User: The target is a phage integrase central domain-containing protein from Moraxella caprae, possibly just one domain of it.

Target sequence: MDPLENRDAQKQNELIKRANTLNHFIDEWQTIQHAKNLAPDTYRKQNDNTARIRKSLGHLQITDISPATIIEFVNDIQKTRIYKGIEVKGVLKSILQIAVSRRIINHNPASDLTGTYT

Starting nanobody, numbered sequentially: QVQLQESGGGLVQAGGSLRLSCAASGTIFSIYNNGWYRQAPGKEREFVAAIFYTGGTFYADSVKGRFTISRDNAKNTVYLQMNSLKPEDTAVYYCAVQQYSDDSGYTKTYWGQGTQVTVSS

Co-folded model of the target and the binder:
């Protein structure tokens, strides 16, 4: 194999990894939401919820997000803001469902969580 | 540098068809989300269609069933097939790609220069 072709393949794999992060699925979810012509206050809440998710989890590979990861993230929010944690958990579950429907993962890790307020 | 070049616009009678193309350099369409947007005179730019790196597509309600977005990975090109065109579809059409940016911690959108589509009655 040509060494230059090997470098290009490694570069391509790195780009695929970066594209396969939670941030990528947040972007897809936001595109879908923006096409729904929702009220301005709804977009404001969604932007806050996705900003929290991006800050904490956005860089993670979609396949590395476990139920334990989500429980820890939601519980941290719920130390001070129980309803915000519920809101963010719901948005995160919807985003992860895109990855399920695209068959990147087989099961939504936000399903059937224990240890967070409902 | 990311460069996007749209082509295929023009003047067409209502009920007609056009196919827009967007060729890219400096990015790889197959691993990012791609889309088409449009802007009519005096209006805000609006979403038309997206093709996601995962293979999913999504359309604005106003074009659903008439427009089809597709991608040719070998040519690094995204297409918009526009059928049953209406005068309301008259706009400048922009191609876009969403890339992750480590500098901002968010996705950066790169835009083409646009191609004019005019649909006459």
């Amino acid at each position: 194999m040509d060494p230059l072709e090997n470098r290009d393949a490694q570069k391509q794999n790195e780009l695929i990894k970066r594209a396969n992060t939670l941030n990528h699925f947040i972007d897809e979810w936001q595109t879908i939401q923006h096409a729904k012509n929702l009220a301005p206050d709804t977009y404001r809440k969604q932007n806050d919820n996705t900003a929290r998710i991006r800050k904490s989890l956005g860089h993670l590979q979609i396949t590395d997000i476990s139920p334990a990861t989500i429980i820890e993230f939601v519980n941290d929010i719920q130390k001070t803001r129980i309803y915000k944690g519920i809101e963010v958990k719901g948005v995160l579950k919807s985003i992860l469902q895109i990855a399920v429907s695209r068959r990147i993962i087989n099961h939504n890790p936000a399903s059937d969580l224990t240890g967070t307020y409902t | 540098q990311v460069q996007l070049q749209e082509s295929g616009g023009g003047l067409v009678q209502a009920g007609g068809s056009l196919r827009l193309s967007c060729a890219a350099s400096g990015t790889i369409f197959s691993i990012y989300n791609n889309g088409w947007y449009r802007q009519a005179p005096g209006k805000e730019r609006e979403f038309v269609a997206a093709i996601f790196y995962t293979g999913g597509t999504f359309y604005a309600d106003s074009v659903k069933g008439r427009f089809t977005i597709s991608r040719d990975n070998a040519k690094n090109t995204v297409y918009l097939q526009m059928n049953s065109l209406k005068p309301e579809d008259t706009a400048v059409y922009y191609c876009a790609v969403q890339q992750y940016s480590d500098d901002s911690g968010y996705t950066k959108t790169y835009w083409g220069q646009g191609t004019q589509v005019t649909v006459s009655s």

All structures and binding effects here are computed rather than measured.

Is complex formation predicted to be favoured or disfavoured by Y100I/Y106T?

Expert: Favoured, so this becomes the parent sequence. In the binder's CDR3, Tyr100 lies against target Asn23 and His24, while Ile100 keeps only His24. Position 106 makes no lasting contact either way, and binder Ile31 gains target Ala19. A compact hydrophobic side chain may suit His24, but the two replacements share the credit.

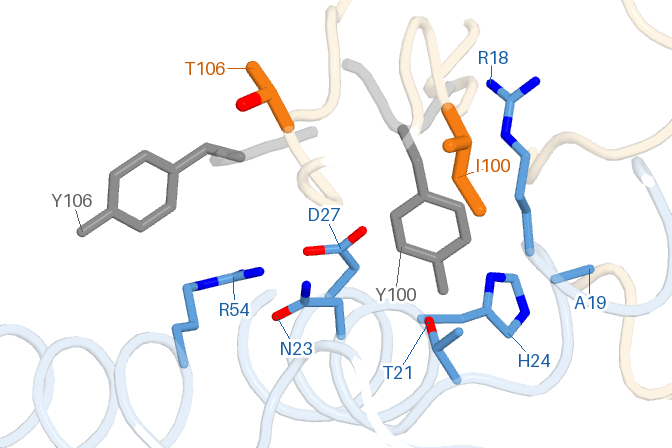
Y100I/Y106T near target Asn23 and His24, with old side chains gray, new ones orange and target residues blue. Only one of the repeated predictions is pictured each time, with dashes for its possible hydrogen bonds; the text goes by what most predictions agree on, which may be fewer bonds.

User: Would G105L/T107F likely compromise the binder's hold on the target?

Expert: Yes, likely severely. In the parent's CDR3, Gly105 grazes target Asn23 and Arg54, and Thr107 grazes Asp27. The variant cannot be placed reliably. Large greasy side chains may be unwelcome beside this polar patch.

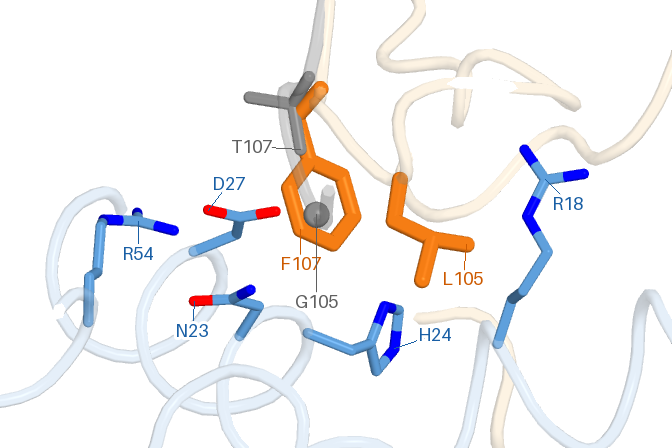
G105L/T107F laid onto the parent's pose, near target Asn23, Asp27 and Arg54.

User: What verdict would you give T107F alone?

Expert: Strongly unfavourable; predicted binding falls sharply. Again no dependable pose emerges, so Phe107 is damaging even without Leu105. It trades a small hydroxyl-bearing side chain near target Asp27 for a ring the loop may struggle to accommodate.

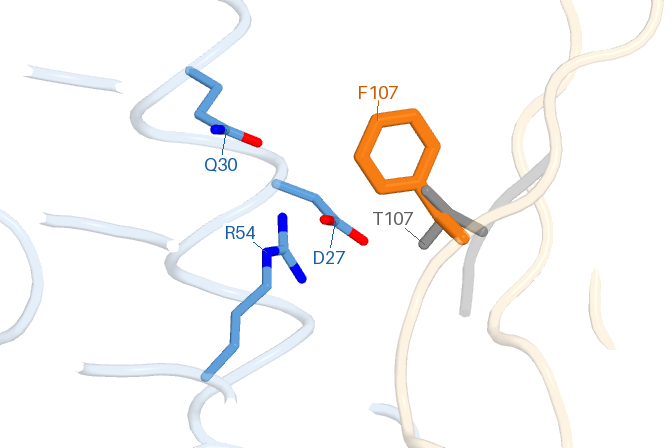
T107F with target Asp27, Gln30 and Arg54.

User: Does F29L/I100Y favour or disfavour the modelled complex?

Expert: It disfavours it. The parent's Phe29, in CDR1, brushes target Leu15, and Ile100 rests on target His24. The variant's placement is uncertain. The result fits a preference for isoleucine at 100, though Leu29 could also be responsible.

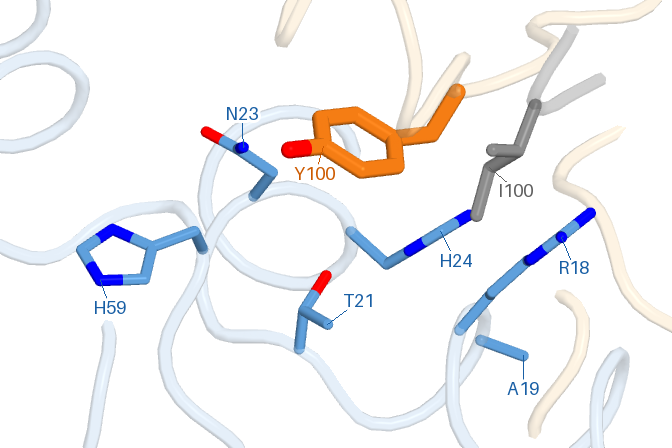
I100Y with target Ala19, Asn23 and His24.

User: Is S104A likely to weaken the hold?

Expert: Unlikely; the hold would probably tighten, and Ala104 joins the parent sequence. Dropping this CDR3 hydroxyl removes a faint contact with target Asn23, and binder Ile31 loses target Ala19. These contacts do not explain the gain, which might come from the loop's shape.

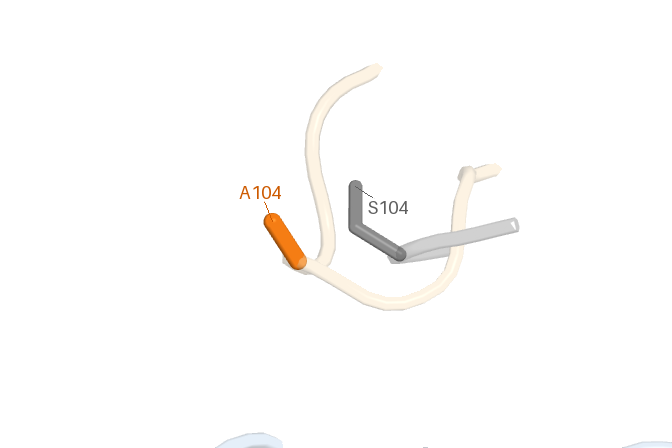
S104A, with no target residue close enough to draw.

User: How would you judge F52V for binding?

Expert: Very unfavourable; predicted binding drops steeply. Phe52 in CDR2 lies against Glu28 and Thr31 on a target helix, and with valine no convincing pose is found. A short, branched side chain probably cannot cover the same surface as the ring.

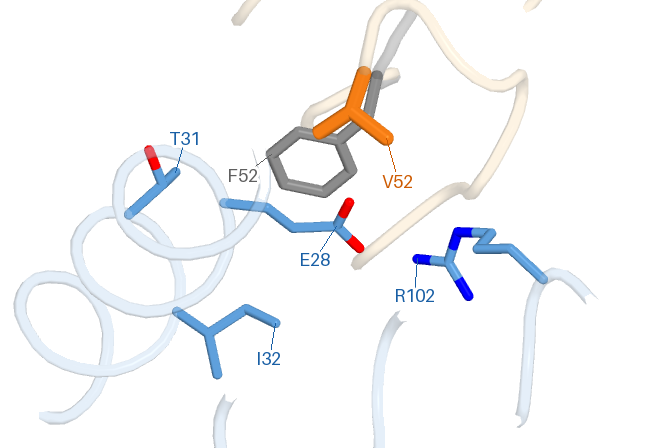
F52V laid onto the parent's pose, near target Glu28, Thr31 and Ile32.

User: Is association expected to gain or lose from F29L/N33H?

Expert: To lose heavily. In CDR1, Phe29 has no stable target contact in this parent, while Asn33 just reaches target His24 and Asp27. The variant has no trustworthy pose. Histidine may crowd that spot, but Leu29 has now appeared in two setbacks and could contribute.

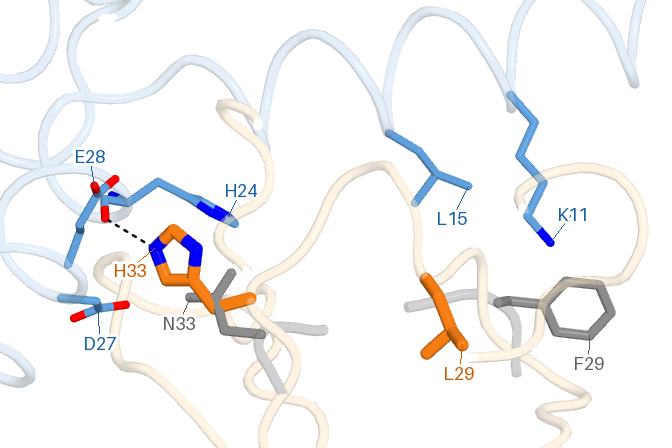
F29L/N33H with target Leu15, His24 and Asp27.

User: Would F52Y be likely to loosen the grip?

Expert: Yes, probably a great deal. Tyrosine only adds a hydroxyl to the ring that meets target Glu28 and Thr31, yet the pose becomes unreliable. Together with valine's result, this suggests a site sensitive to both size and polarity.

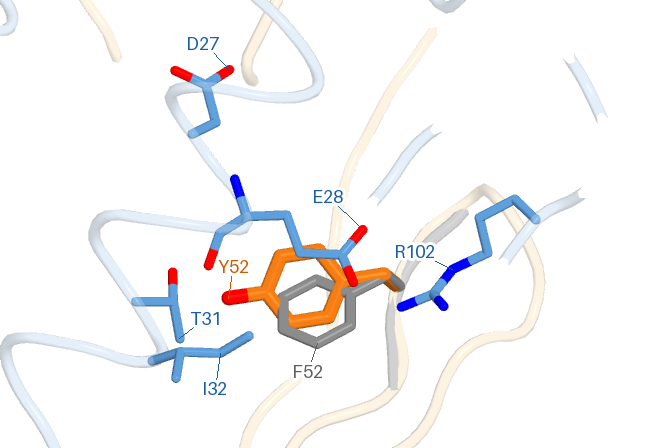
F52Y laid onto the parent's pose, near target Asp27, Glu28 and Thr31.

User: What is the verdict on Q98H/T106Y?

Expert: Strongly unfavourable; modelled binding goes well down. In CDR3, His98 loses glutamine's light touch on target Thr31, while Tyr106 brushes target Asn23. The binder shifts and its Asp102 gains a salt bridge to target Arg18. However, Ile100 leaves target Arg18 and Ala19, and Ser101 loses its backbone hydrogen bond to target Asp27. The new charge pair apparently cannot compensate.

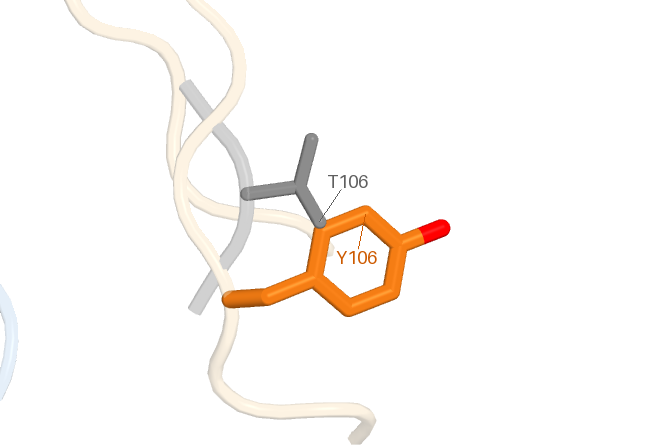
T106Y, with no target residue close enough to draw.

User: Do the predictions favour or disfavour complex formation with I31N/T106Y?

Expert: They favour it, and the parent sequence takes both, restoring the original Tyr106. In CDR1, Ile31 rests on target Leu15, whereas Asn31 has no persistent contact; nor does either residue at 106. Binder Tyr53, Thr54 and Phe58 also lose nonpolar contacts with target Ala19, Arg102 and Ala35, respectively. Polar asparagine may suit an exposed position, but the contacts do not account for the gain, and neither replacement is isolated.

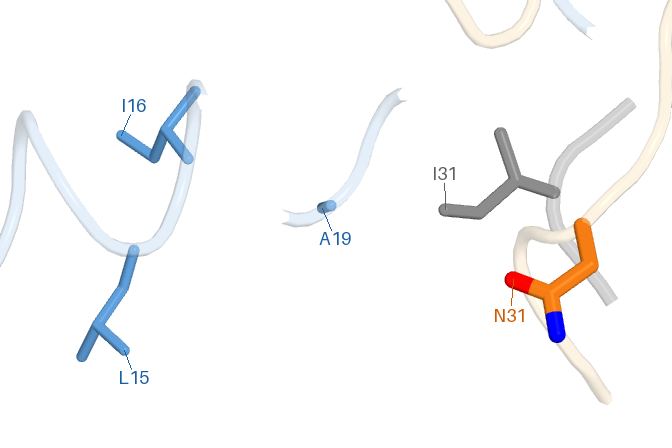
I31N with target Leu15, Ile16 and Ala19.

User: On this parent, would G105L/T107F likely compromise the hold?

Expert: Yes, likely by a wide margin. Leu105 loses glycine's marginal contact with target Arg54, and position 107 engages the target with neither side chain. So little changes at the interface that the cost may lie in CDR3's conformation.

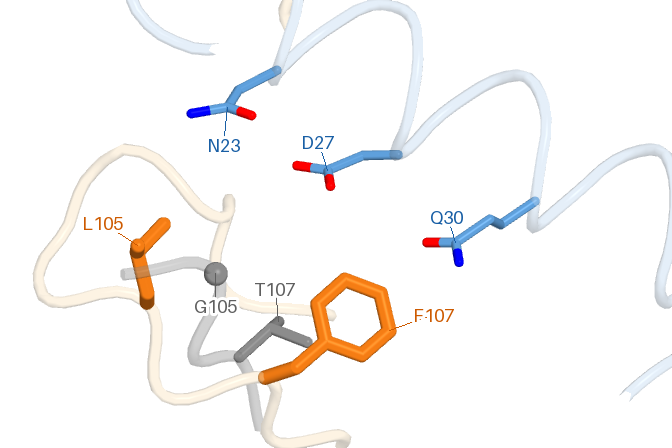
G105L/T107F near target Asn23, Asp27 and Gln30, with the old binder laid onto the new pose.

User: And your verdict on T107F alone in this background?

Expert: Unfavourable; predicted binding goes down, though less than with the pair, so Leu105 seems to add to the damage. Neither Thr107 nor Phe107 holds a target contact, which points to an indirect effect of the bulky ring.

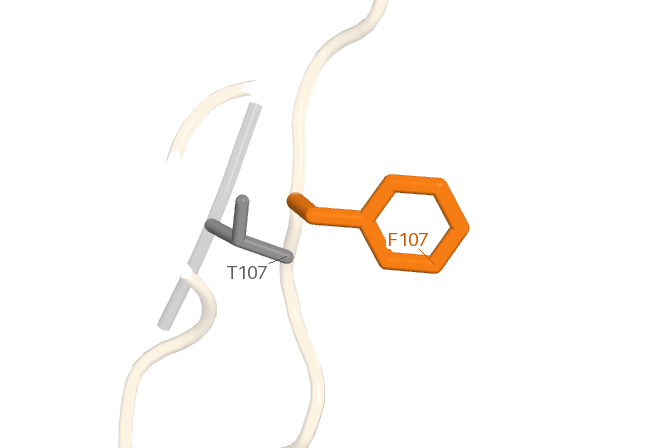
T107F, with no target residue close enough to draw.

User: Does Y53R/Q98H help or hinder the computed complex?

Expert: It hinders it greatly. Arg53 in CDR2 keeps tyrosine's contact with target His24 and reaches Ala19, hydrogen bonding to its backbone. His98 grazes target Asp27 where glutamine grazed Thr31. The binder moves, and Ile100 gains target Asn23, but Thr54 leaves target His24 and Ser101 loses its hydrogen bonds to target Asp27. Both His98 variants so far disrupt that Ser101 link, a plausible cause.

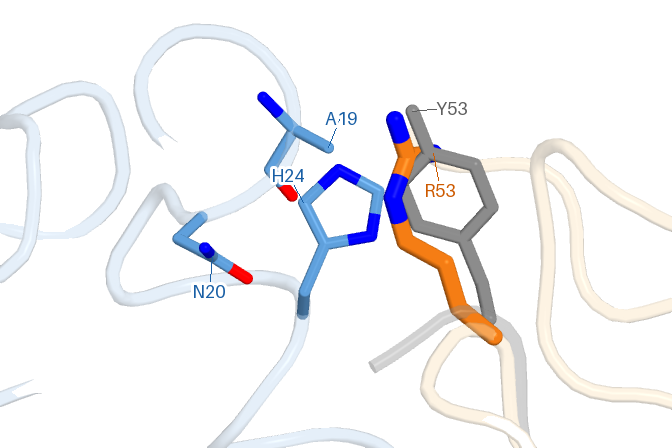
Y53R with target Ala19, Asn20 and His24.

User: Is F52L/Q99G likely to undermine the hold?

Expert: Yes, probably badly, and no reliable pose remains. Leucine is hydrophobic but lacks the flat ring that Phe52 sets against target Glu28 and Thr31. Gln99 has no lasting target contact, though glycine there could make CDR3 floppier, so either replacement may matter.

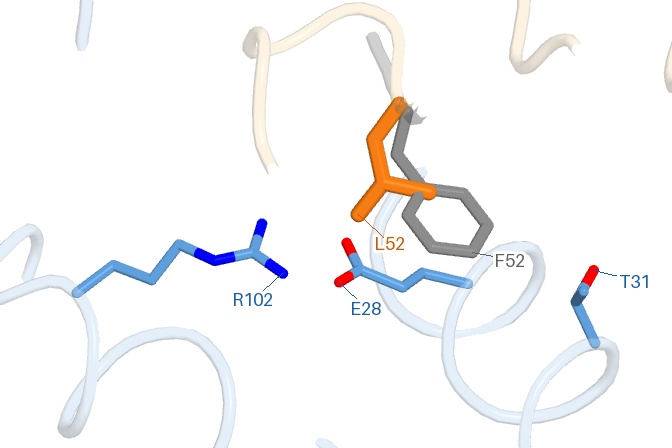
F52L laid onto the parent's pose, near target Glu28, Thr31 and Arg102.

User: How does D102Y/G105V rate for binding?

Expert: Very unfavourably; expected binding plunges. In the parent, binder Asp102 skims target Asn23 and Gly105 skims target Arg54, while the variant's position is unresolved. Removing a charge and enlarging both residues may distort CDR3, especially since glycine permits backbone angles that valine resists.

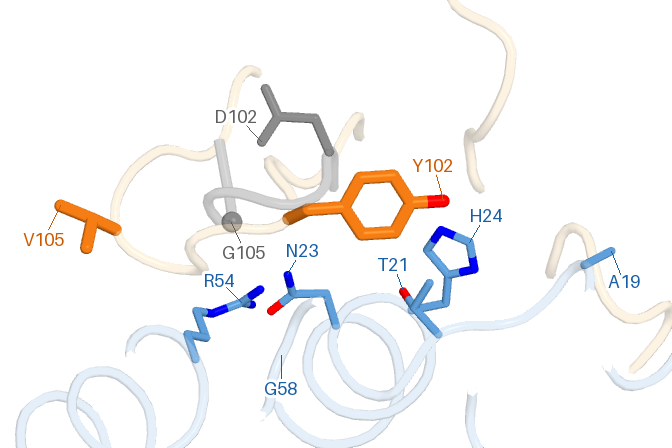
D102Y/G105V laid onto the parent's pose, near target Asn23, His24 and Arg54.

User: Is complex formation predicted to benefit or suffer from N33Y/G56Q?

Expert: To suffer greatly. Binder Asn33 lightly touches target Asp27, and Gly56 in CDR2 lightly touches target Glu28 and Arg102. With both enlarged, no credible pose appears. Crowding is plausible, but the effects cannot be separated.

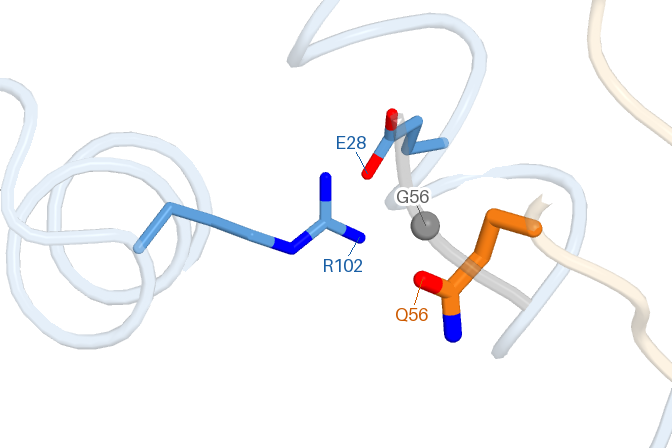
G56Q with target Glu28 and Arg102.

User: Would F52M/G56N likely compromise the grip?

Expert: Yes, likely severely. Met52 keeps target Glu28 and Thr31 and adds Asp27, while Asn56 hydrogen bonds to Glu28. The binder shifts: framework Phe47 meets target His34 and makes a backbone hydrogen bond to Asn37, and Tyr53 bonds to the backbone of target Ala19. But Thr54 loses target Phe25 and its hydrogen bonds to target Glu28 and Arg102. Those lost interactions seem worth more than the new ones.

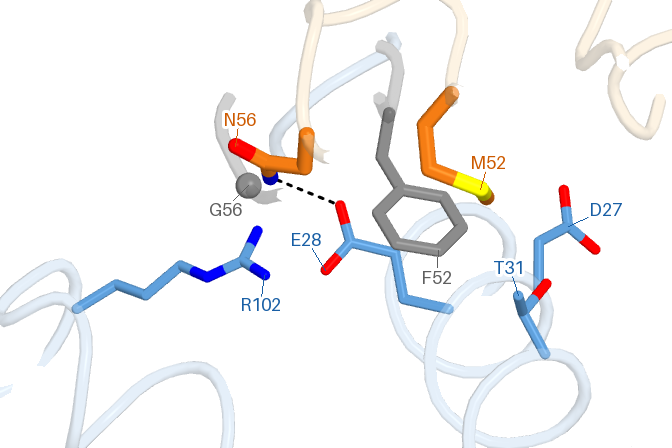
F52M/G56N with target Asp27, Glu28, Thr31 and Arg102.

User: What verdict does Q98H get on its own?

Expert: Strongly unfavourable; predicted binding falls far, and the pose is uncertain. Gln98 only just reaches target Thr31, so the stiffer histidine ring may be disturbing CDR3. This replacement could by itself explain the setbacks in both pairs containing it.

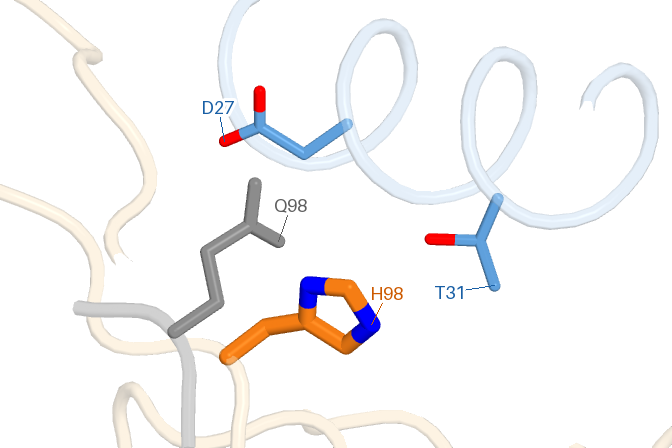
Q98H with target Asp27 and Thr31.

User: Is the modelled complex favoured or disfavoured by G56A/G105R?

Expert: Heavily disfavoured, with no dependable placement. Gly56 sits at the edge of target Glu28 and Arg102, and Gly105 beside target Arg54. Arg105 could repel that arginine, but uncharged replacements fare poorly too, so lost room or backbone freedom at either glycine is a broader possible explanation.

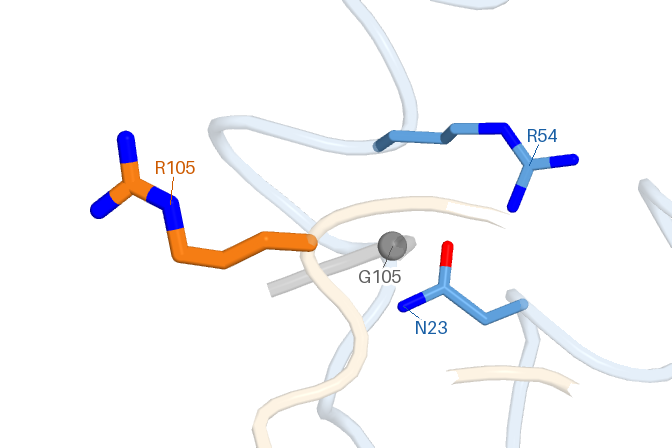
G105R laid onto the parent's pose, near target Asn23 and Arg54.

User: Which design comes out best, and what does this target want from a binder?

Expert: The best carries I31N/Y100I/S104A. Its predicted binding is far better than the starting nanobody's, with a moderately confident interface.

Final sequence: QVQLQESGGGLVQAGGSLRLSCAASGTIFSNYNNGWYRQAPGKEREFVAAIFYTGGTFYADSVKGRFTISRDNAKNTVYLQMNSLKPEDTAVYYCAVQQISDDAGYTKTYWGQGTQVTVSS

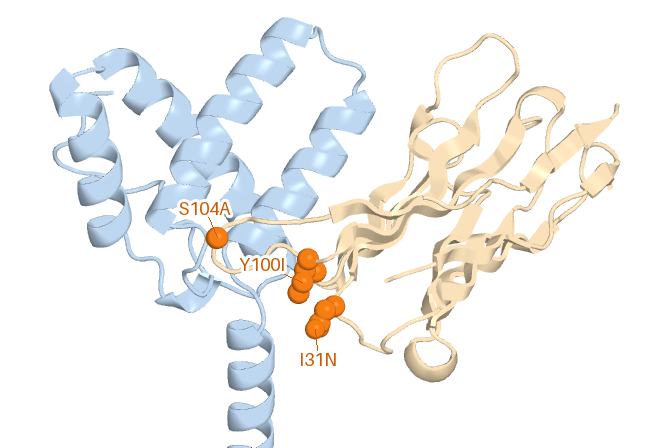
The whole final complex, target pale blue and binder pale orange, with side chains that differ from the start as orange spheres.

The predictions favour a binder that covers the target's helical face from His24 to Ala35. Phenylalanine at binder position 52, against target Glu28 and Thr31, is the clearest preference: valine and tyrosine each fare much worse alone, as do leucine and methionine in pairs. Binder Tyr53, Thr54 and Ile100 gather around target His24, while Phe58 and Phe47 supply hydrophobic contact with target Ile32 and Ala35.

Small hydroxyl-bearing residues provide the polar links: Thr54 to target Glu28 and Arg102, and Ser101 to target Asp27. Neither is replaced in any trial, but their bonds are lost in shifted poses with much poorer predicted binding.

Around these contacts, the predictions favour Ala104, Gln98 and Thr107, and argue against histidine at 98 or phenylalanine at 107. They also lean toward Asn31 and toward keeping Phe29, Asn33, Gly56 and Gly105, although those positions change only in pairs. Above all, they disfavour added bulk at the rim, and new contacts that come at the expense of the Thr54 and Ser101 bonds.